The target is MBT domain-containing protein 1-like from Clupeocephala, possibly just one domain of it.

Target sequence: YSNLPFRWFEYLKESKSLAAPVNLFNKEVPNHRFCPGMKLEAVDLMEPRLVCVATVTRIVHRLLRIHFDGWEDEYDQWVDCESPDLYPVGWCQLTGYQLQPPAVTAGSRELQSASKQRKKSQQYKGQKK

Starting minibinder: PSMMERVEILEKLLEELKKKGKLSPHRVEPFEYALRAARIAIEKGFAETAKEVLPGSGMSDDEAETYIRQIVEATLNMISRVFAEALQ

In silico complex, binder last:
């Protein structure tokens, strides 16, 4: 029919229609009060049976960057602020679910080789054989 | 509904959703632990639960009781939200 460039506002006028208001789309999520540095207990989504001591390190709107205490930043994960995989401090103690402590004492949950290689690098290798 | 009534409803829904395969597998055990703990805390009382769970926290007795009550409430709210999504 018409091969001319489509013009939204002419179409709305001709069809006697209203555009859905822009503010109906992608409404703001809850005004959460997480801040960088806050501690929580978090499911490790790479090994989701594990609940670990963790820290919120970055916030981008509703997204939280979760750092597992004592582990390298490459294991950090982004989650939604309403993720059901975040628990308040004391949750594991209350529920009896096992809590993985910070990596200095909990080297069992990890990519063992990556953690070992990092520790060896940090231990100073001046005495290589 | 009371907290105990919520726990009872959520316990029944957990079993139903498990059978239908509608829950992420990694959440089943934590939610079972959580609902059992919520039931115990409600029956025993949050003040007594706080003494068992939060020794050495540095909180007053009233603060610790409130902390435990808040954890239980937040957990039941979260489980309800997950189940509401799973029932769609």
């Amino acid at each position: 029919y018409s091969n001319l460039p489509f013009r939204w506002f002419e179409y709305l006028k001709e069809s006697k229609s209203l555009a859905a208001p822009v503010n109906l789309f992608n409404k703001e999520v809850p005004n959460h009060r997480f801040c960088p540095g806050m501690k929580l207990e978090a499911v490790d989504l790479m090994e989701p049976r594990l609940v670990c001591v963790a820290t919120v390190t970055r916030i981008v709107h509703r997204l939280l960057r979760i750092h597992f205490d004592g582990w390298e930043d490459e294991y950090d994960q982004w989650v939604d602020c309403e993720s059901p995989d975040l628990y308040p401090v004391g949750w594991c103690q209350l529920t009896g679910y096992q809590l993985q402590p910070p990596a200095v004492t909990a080297g069992s949950r990890e990519l063992q080789s990556a953690s070992k290689q990092r520790k060896k690098s940090q231990q100073y290798k001046g005495q290589k054989k | 509904p009371s907290m105990m009534e919520r726990v009872e409803i959520l316990e029944k829904l957990l079993e139903e959703l498990k059978k239908k395969g509608k829950l992420s597998p990694h959440r089943v055990e934590p939610f079972e632990y959580a609902l059992r703990a919520a039931r115990i805390a409600i029956e025993k009382g949050f003040a007594e639960t706080a003494k068992e769970v939060l020794p050495g926290s540095g909180m007053s007795d009233d603060e610790a009781e409130t902390y435990i009550r808040q954890i239980v409430e937040a957990t039941l709210n979260m489980i309800s939200r997950v189940f509401a999504e799973a029932l769609q």

All structures and binding effects here are computed predictions, and none has been measured.

Q: How does the starting design respond to H26F and Y33A, both in its helix 2?

A: The mutant ranks lower. Phe26 packs on target Pro48 and Arg49 but cannot make His26's hydrogen bond to target Asp85. Tyr33 lies across target Thr95, Gly96 and Tyr97, whereas Ala33 only grazes Thr95. Either loss could be responsible.

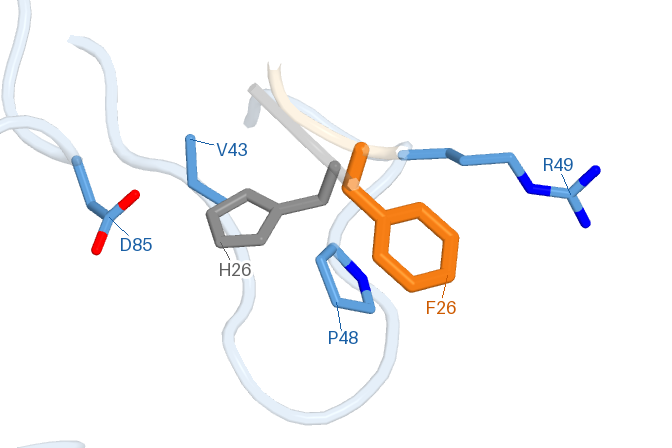
H26F near target Pro48, Arg49 and Asp85, with the old side chain gray, the new one orange and target residues blue. Only one of the repeated predictions is pictured each time, with dashes for its possible hydrogen bonds; the description keeps to bonds found in a majority of the models.

Q: What about Y33W, with V53E in helix 3?

A: Computed binding goes down. Trp33 covers target Gly96 and Tyr97 but misses Thr95. Glu53 hydrogen-bonds to target Gln93, yet gives up valine's backbone hydrogen bond and its packing on Gln93 and Leu94. Binder Arg27 also leaves target Pro84. The new polar contact apparently cannot repay these losses.

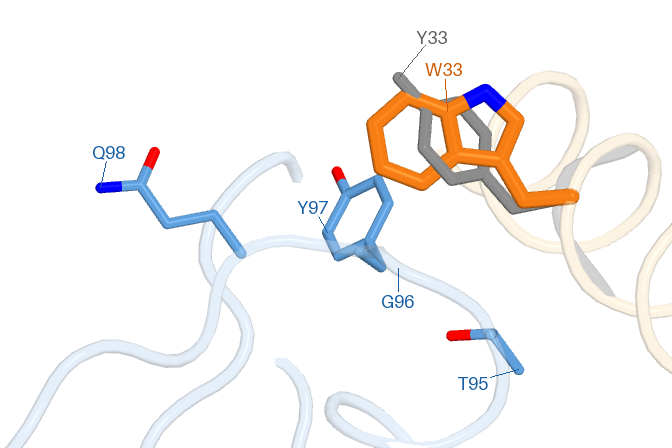
Y33W beside target Thr95, Gly96 and Tyr97.

Q: How do E29W and Y33N fare in helix 2?

A: The mutant is inferior by the score. Trp29 merely packs on target Tyr97, as glutamate does. The small, polar Asn33 keeps only Thr95 of tyrosine's three target partners, and binder Ala34 loses target Trp91. Reduced coverage is a plausible cause.

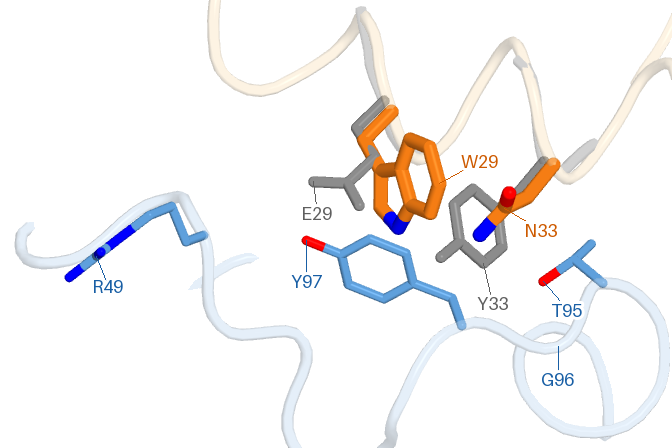
Y33N and E29W with target Arg49, Thr95, Gly96 and Tyr97.

Q: Suppose A37H in helix 2 joins M78F in helix 4?

A: This ranks far lower, and no reliable binding pose emerges. In the parent, the best design so far, Ala37 rests on target Leu94 and Thr95, and Met78 on target Pro84. Rigid rings may crowd either site.

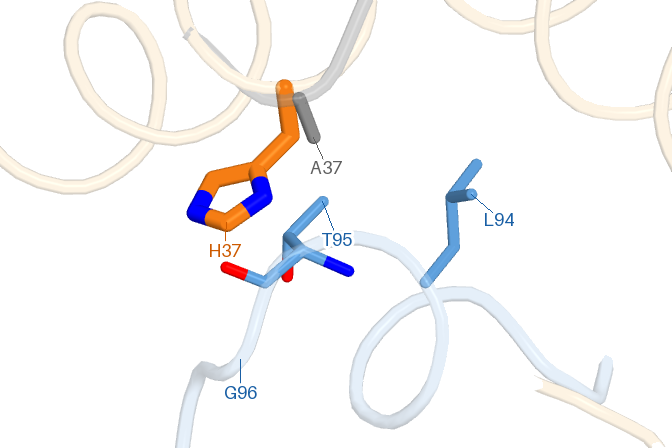
A37H beside target Leu94, Thr95 and Gly96.

Q: What follows from pairing E29W with A37F?

A: Computed binding falls. Trp29 leaves target Tyr97 for Tyr124 and Gln127, hydrogen-bonding to the latter's backbone. Phe37 keeps alanine's partners. Other contacts reshuffle: binder Tyr67, for example, packs on target Leu94 instead of Val89. The added bulk may disturb the fit.

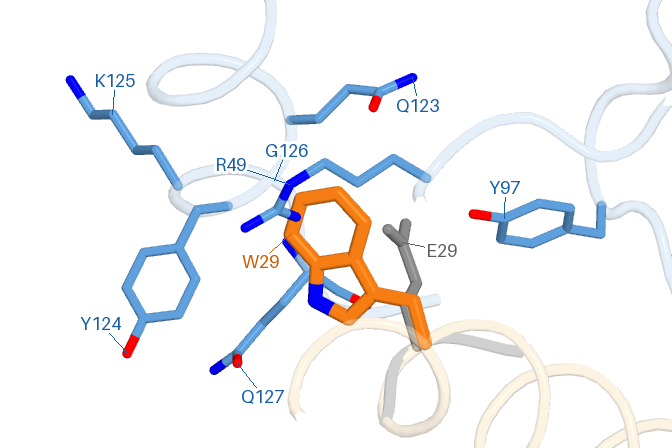
E29W with target Arg49, Tyr97, Tyr124 and Gln127, the old binder laid onto the new pose.

Q: And V53H with I71F in helix 4?

A: The mutant is far inferior by the score. His53 keeps the backbone hydrogen bond to target Gln93 but stops packing on it. Phe71 stays on target Pro88 and Leu94 while trading Gly90 for Trp91. Binder Thr75 loses its hydrogen bond to Trp91, and binder Tyr67 its packing on target Val89, suggesting that a ring displaces helix 4.

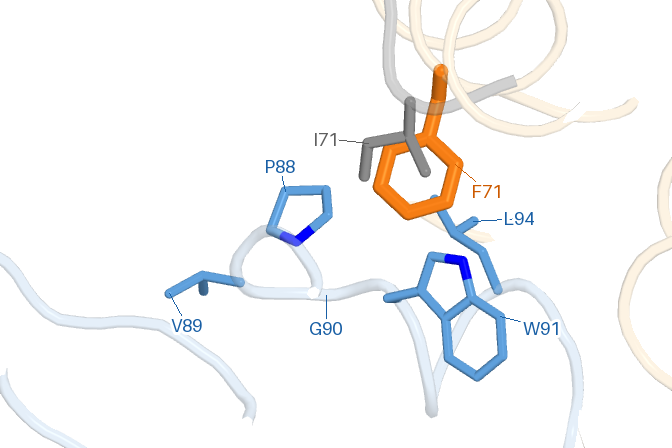
I71F among target Pro88, Gly90, Trp91 and Leu94.

Q: What happens with P30R in helix 2 and A74S in helix 4?

A: Computed binding goes up, and this mutant becomes the parent. Pro30 touches only target Tyr97. Arg30 packs on target Val43, Tyr87, Trp91 and Tyr97, and hydrogen-bonds to both tyrosines and the Pro48 backbone. A long chain with a polar tip seems to suit this aromatic pocket, outweighing a few losses that include binder His26's bond to target Asp85. Residue 74 has no steady target contact before or after, so arginine is the likelier contributor, though it is not tested alone.

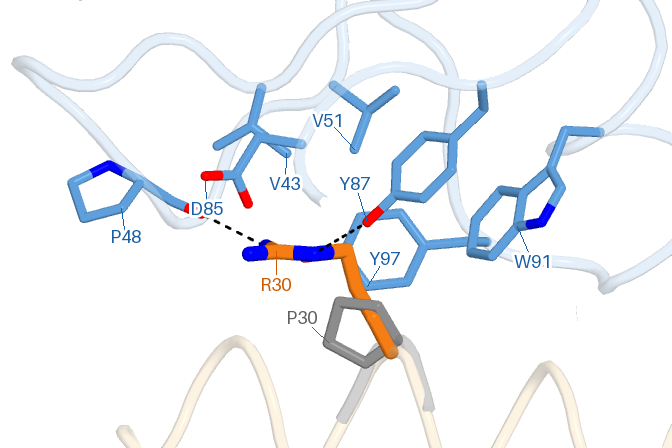
P30R among target Val43, Pro48, Tyr87, Trp91 and Tyr97.

Q: How does this parent take A37L, with V82T in helix 4?

A: The mutant ranks much lower. Leu37 contacts the same target residues as alanine, while Thr82 all but loses valine's contact with target Pro84. Crowding at 37 or weaker nonpolar packing at 82 may matter, but with some contacts gained elsewhere, the size of the drop is unexplained.

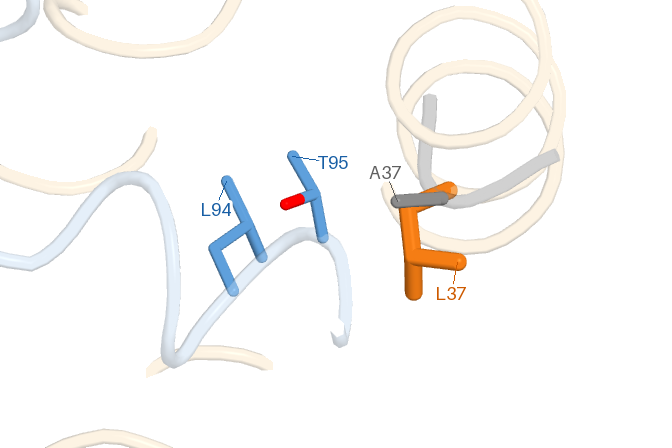
A37L against target Leu94 and Thr95.

Q: What do H26D in helix 2 and T75D in helix 4 do?

A: The mutant is superior by the score, so both changes carry forward into a new parent. The contacts stay the same: Asp26 packs on target Pro48 and Arg49, and Asp75 hydrogen-bonds to target Trp91. Negative charge may complement Arg49, and a carboxylate may accept tryptophan's hydrogen bond better than threonine does. The two effects cannot be separated.

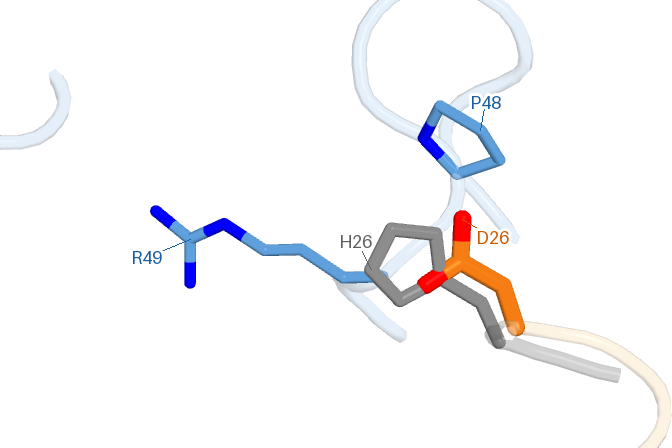
H26D beside target Pro48 and Arg49.

Q: What comes of A34E in helix 2 and T49R in helix 3?

A: Computed binding goes down. Both original residues only brush the target. Glu34 now packs on and hydrogen-bonds to target Trp91, and binder Arg49 bonds to the target's Leu94 backbone. These gains do not explain the result, though stripping water from charged groups may cost more than the bonds return.

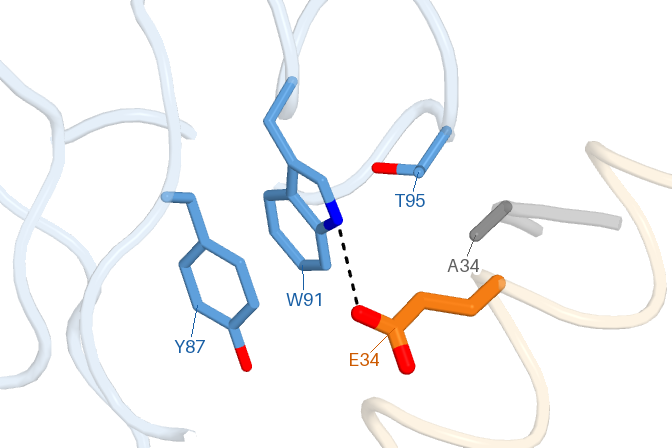
A34E near target Tyr87, Trp91 and Thr95.

Q: Where do I71D and M78W, both in helix 4, leave the design?

A: It ranks far lower, without a trustworthy pose. The parent's Ile71 packs on target Pro88 and Leu94, and Met78 on target Pro84 and Tyr87. Aspartate would put charge on a nonpolar patch, and tryptophan may not fit where flexible methionine does.

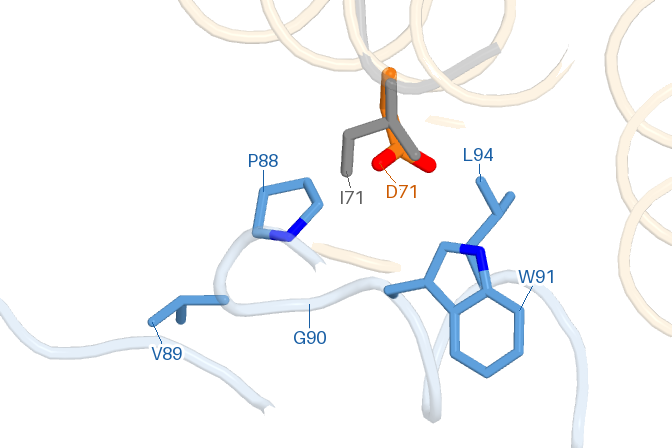
I71D laid onto the parent's pose, near target Pro88, Trp91 and Leu94.

Q: How about V53Q and M78I?

A: The mutant is inferior by the score. Gln53 hydrogen-bonds to target Gln93 and keeps Leu94, but loses valine's backbone bond and packing on Gln93. The shorter, branched Ile78 touches target Pro84 without reaching Tyr87. Both losses could contribute.

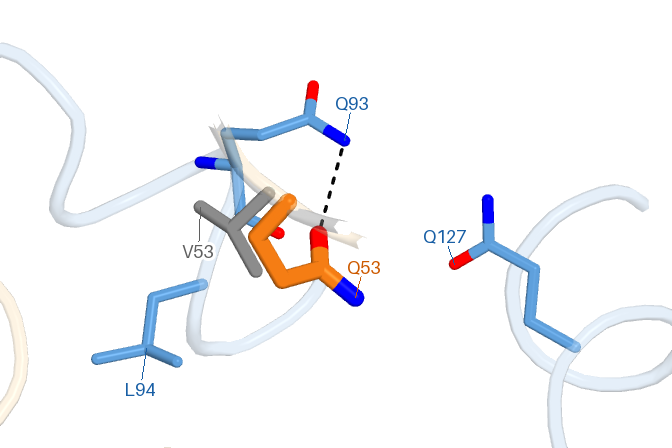
V53Q with target Gln93, Leu94 and Gln127, the old binder laid onto the new pose.

Q: What is the effect of E29F with A37L?

A: Computed binding drops sharply, and the pose becomes uncertain. In the parent, Glu29 packs on target Tyr97, and Ala37 on target Leu94 and Thr95. Every mutant enlarging residue 37 ranks lower, hinting at limited room, although each carries a second change.

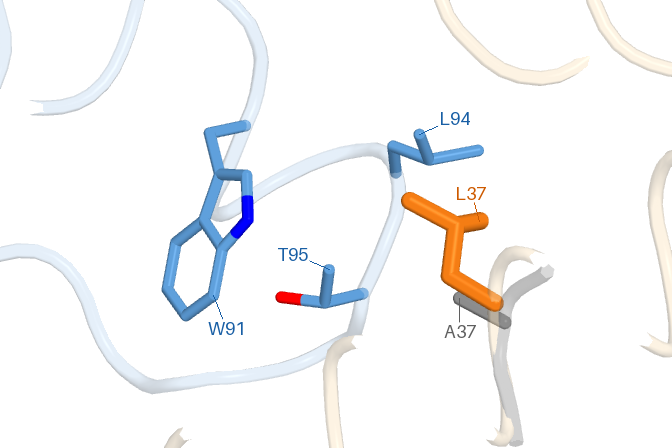
A37L laid onto the parent's pose, near target Trp91, Leu94 and Thr95.

Q: Consider R30F, with Y67W in helix 4. What results?

A: This is far inferior by the score. Phe30 packs on target Val43, Val51 and Tyr97 but loses Tyr87 and Trp91. Also gone are arginine's bond to the Pro48 backbone and the salt bridge it makes to target Asp85 in this parent. Trp67 keeps tyrosine's bond to the target's Val89 backbone, without the packing. New salt bridges from binder Asp26 and Glu29 to target Arg49 apparently cannot compensate.

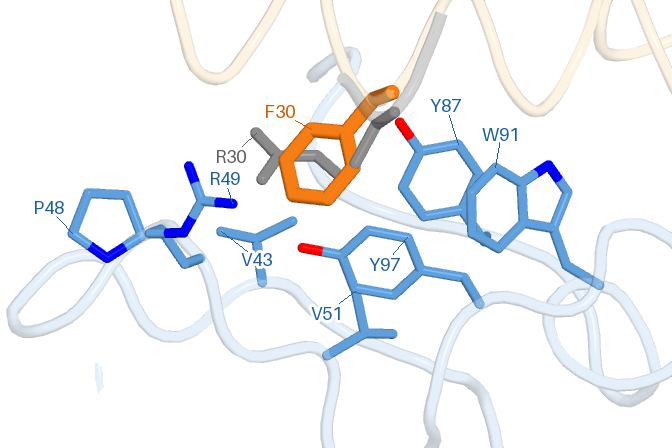
R30F among target Val43, Val51, Tyr87, Trp91 and Tyr97.

Q: What about R27N in helix 2 and R81H in helix 4?

A: The mutant ranks much lower. Arg27 packs on target Pro84 and forms a salt bridge with Asp85, while Arg81 packs on target Glu82 and bonds to its backbone. Neither shorter replacement holds a steady contact, and binder Val82 loses Pro84. This acidic loop seems to favor long, positive side chains.

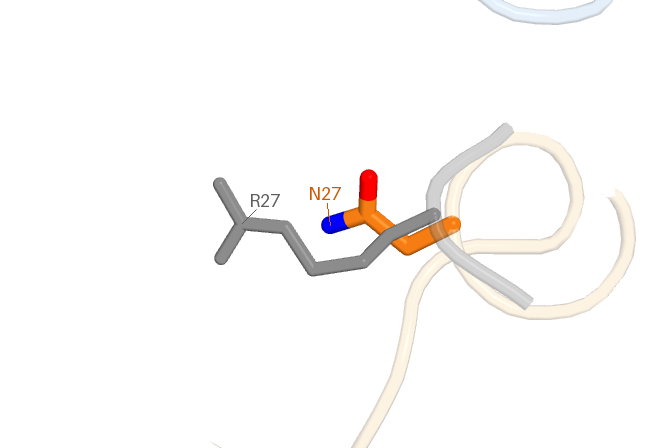
R27N, with the old binder laid onto the new pose and no target residue close enough to draw.

Q: How do Y33F and I71V compare with the parent?

A: Computed binding goes down steeply, and no dependable pose is found. Tyr33, on target Thr95 through Tyr97, loses only a hydroxyl, and Ile71, on target Pro88 and Leu94, only a methyl. One or both may need a close fit, but the contacts do not explain so large an effect.

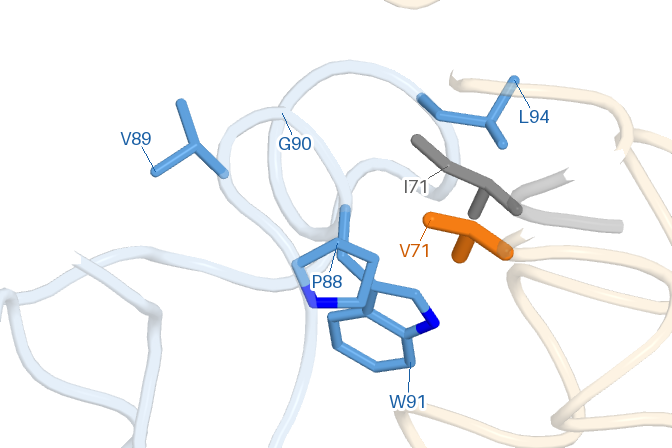
I71V laid onto the parent's pose, near target Pro88, Trp91 and Leu94.

Q: What if R30I and Y33L are combined?

A: The mutant is far inferior by the score. Ile30 retains target Trp91 and Tyr97 but none of arginine's polar bonds, and Leu33 touches only Tyr97. The pose shifts, and binder Asp26 leaves target Pro48 and Arg49, suggesting that the replaced pair helps seat helix 2.

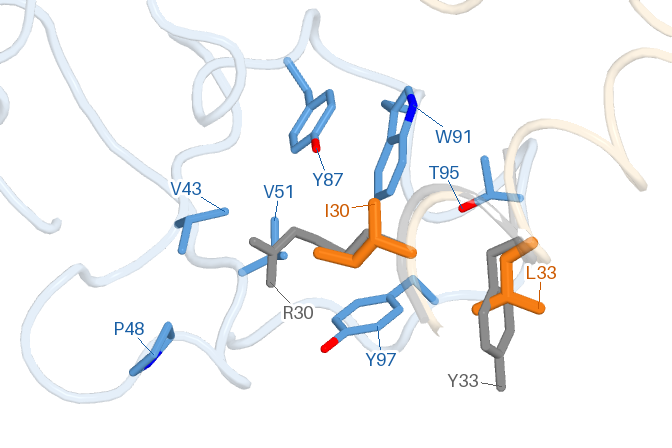
R30I and Y33L with target Tyr87, Trp91, Thr95 and Tyr97.

Q: And D26H with Y33L?

A: It ranks lower. His26 keeps aspartate's packing on target Pro48 and Arg49 but lacks its negative charge. Leu33 again misses target Thr95 and Gly96, and binder Arg30 gains a hydrogen bond to target Tyr97. The lost charge or the lost coverage could account for the decline.

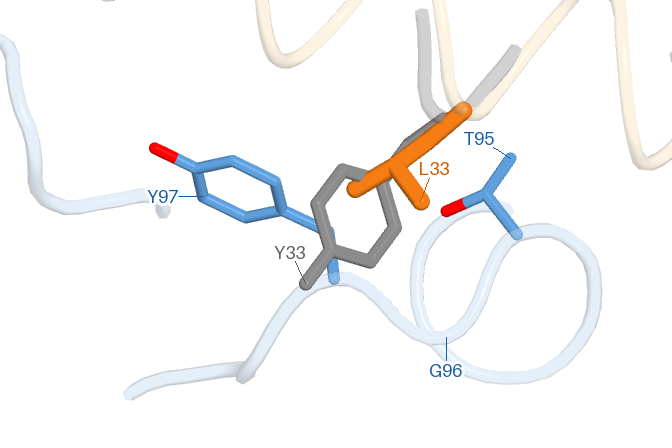
Y33L beside target Thr95, Gly96 and Tyr97.

The best design overall carries H26D, P30R, A74S and T75D. It ranks far higher than the start, with a confidently predicted interface.

Final sequence: PSMMERVEILEKLLEELKKKGKLSPDRVERFEYALRAARIAIEKGFAETAKEVLPGSGMSDDEAETYIRQIVESDLNMISRVFAEALQ

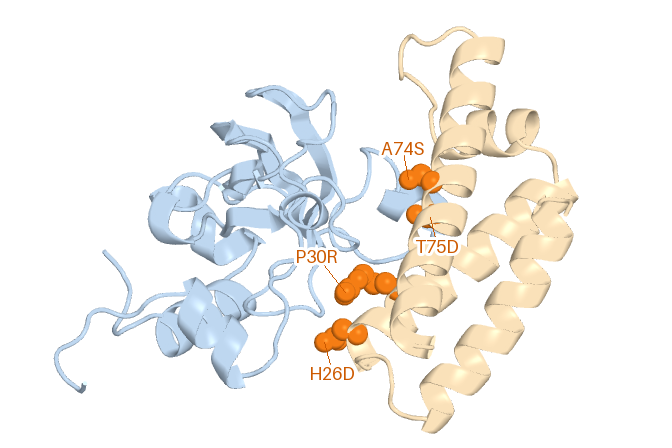
The final complex, with the target pale blue, the binder pale orange and side chains differing from the start as orange spheres.

Because changes come in pairs, individual preferences remain inferences. On binder helix 2, the predictions favor arginine at 30, long enough to fill the target's aromatic pocket and reach its Pro48 backbone and Asp85. They also favor tyrosine at 33 across target Thr95 through Tyr97, a small residue at 37, and aspartate at 26 near target Arg49. Arginines at binder 27 and 81 suit the target's acidic loop from Glu82 to Asp85.

Nonpolar packing comes from binder Val53 and Ile71 around target Leu94, and binder Met78 and Val82 on target Pro84. Binder Tyr67 and Asp75 supply hydrogen bonds to the target's Val89 backbone and Trp91. The predictions discourage bulk at binder 37, rings at 29, 71 or 78, polar replacements at 53 or 71, and giving up Tyr33 or the three interface arginines.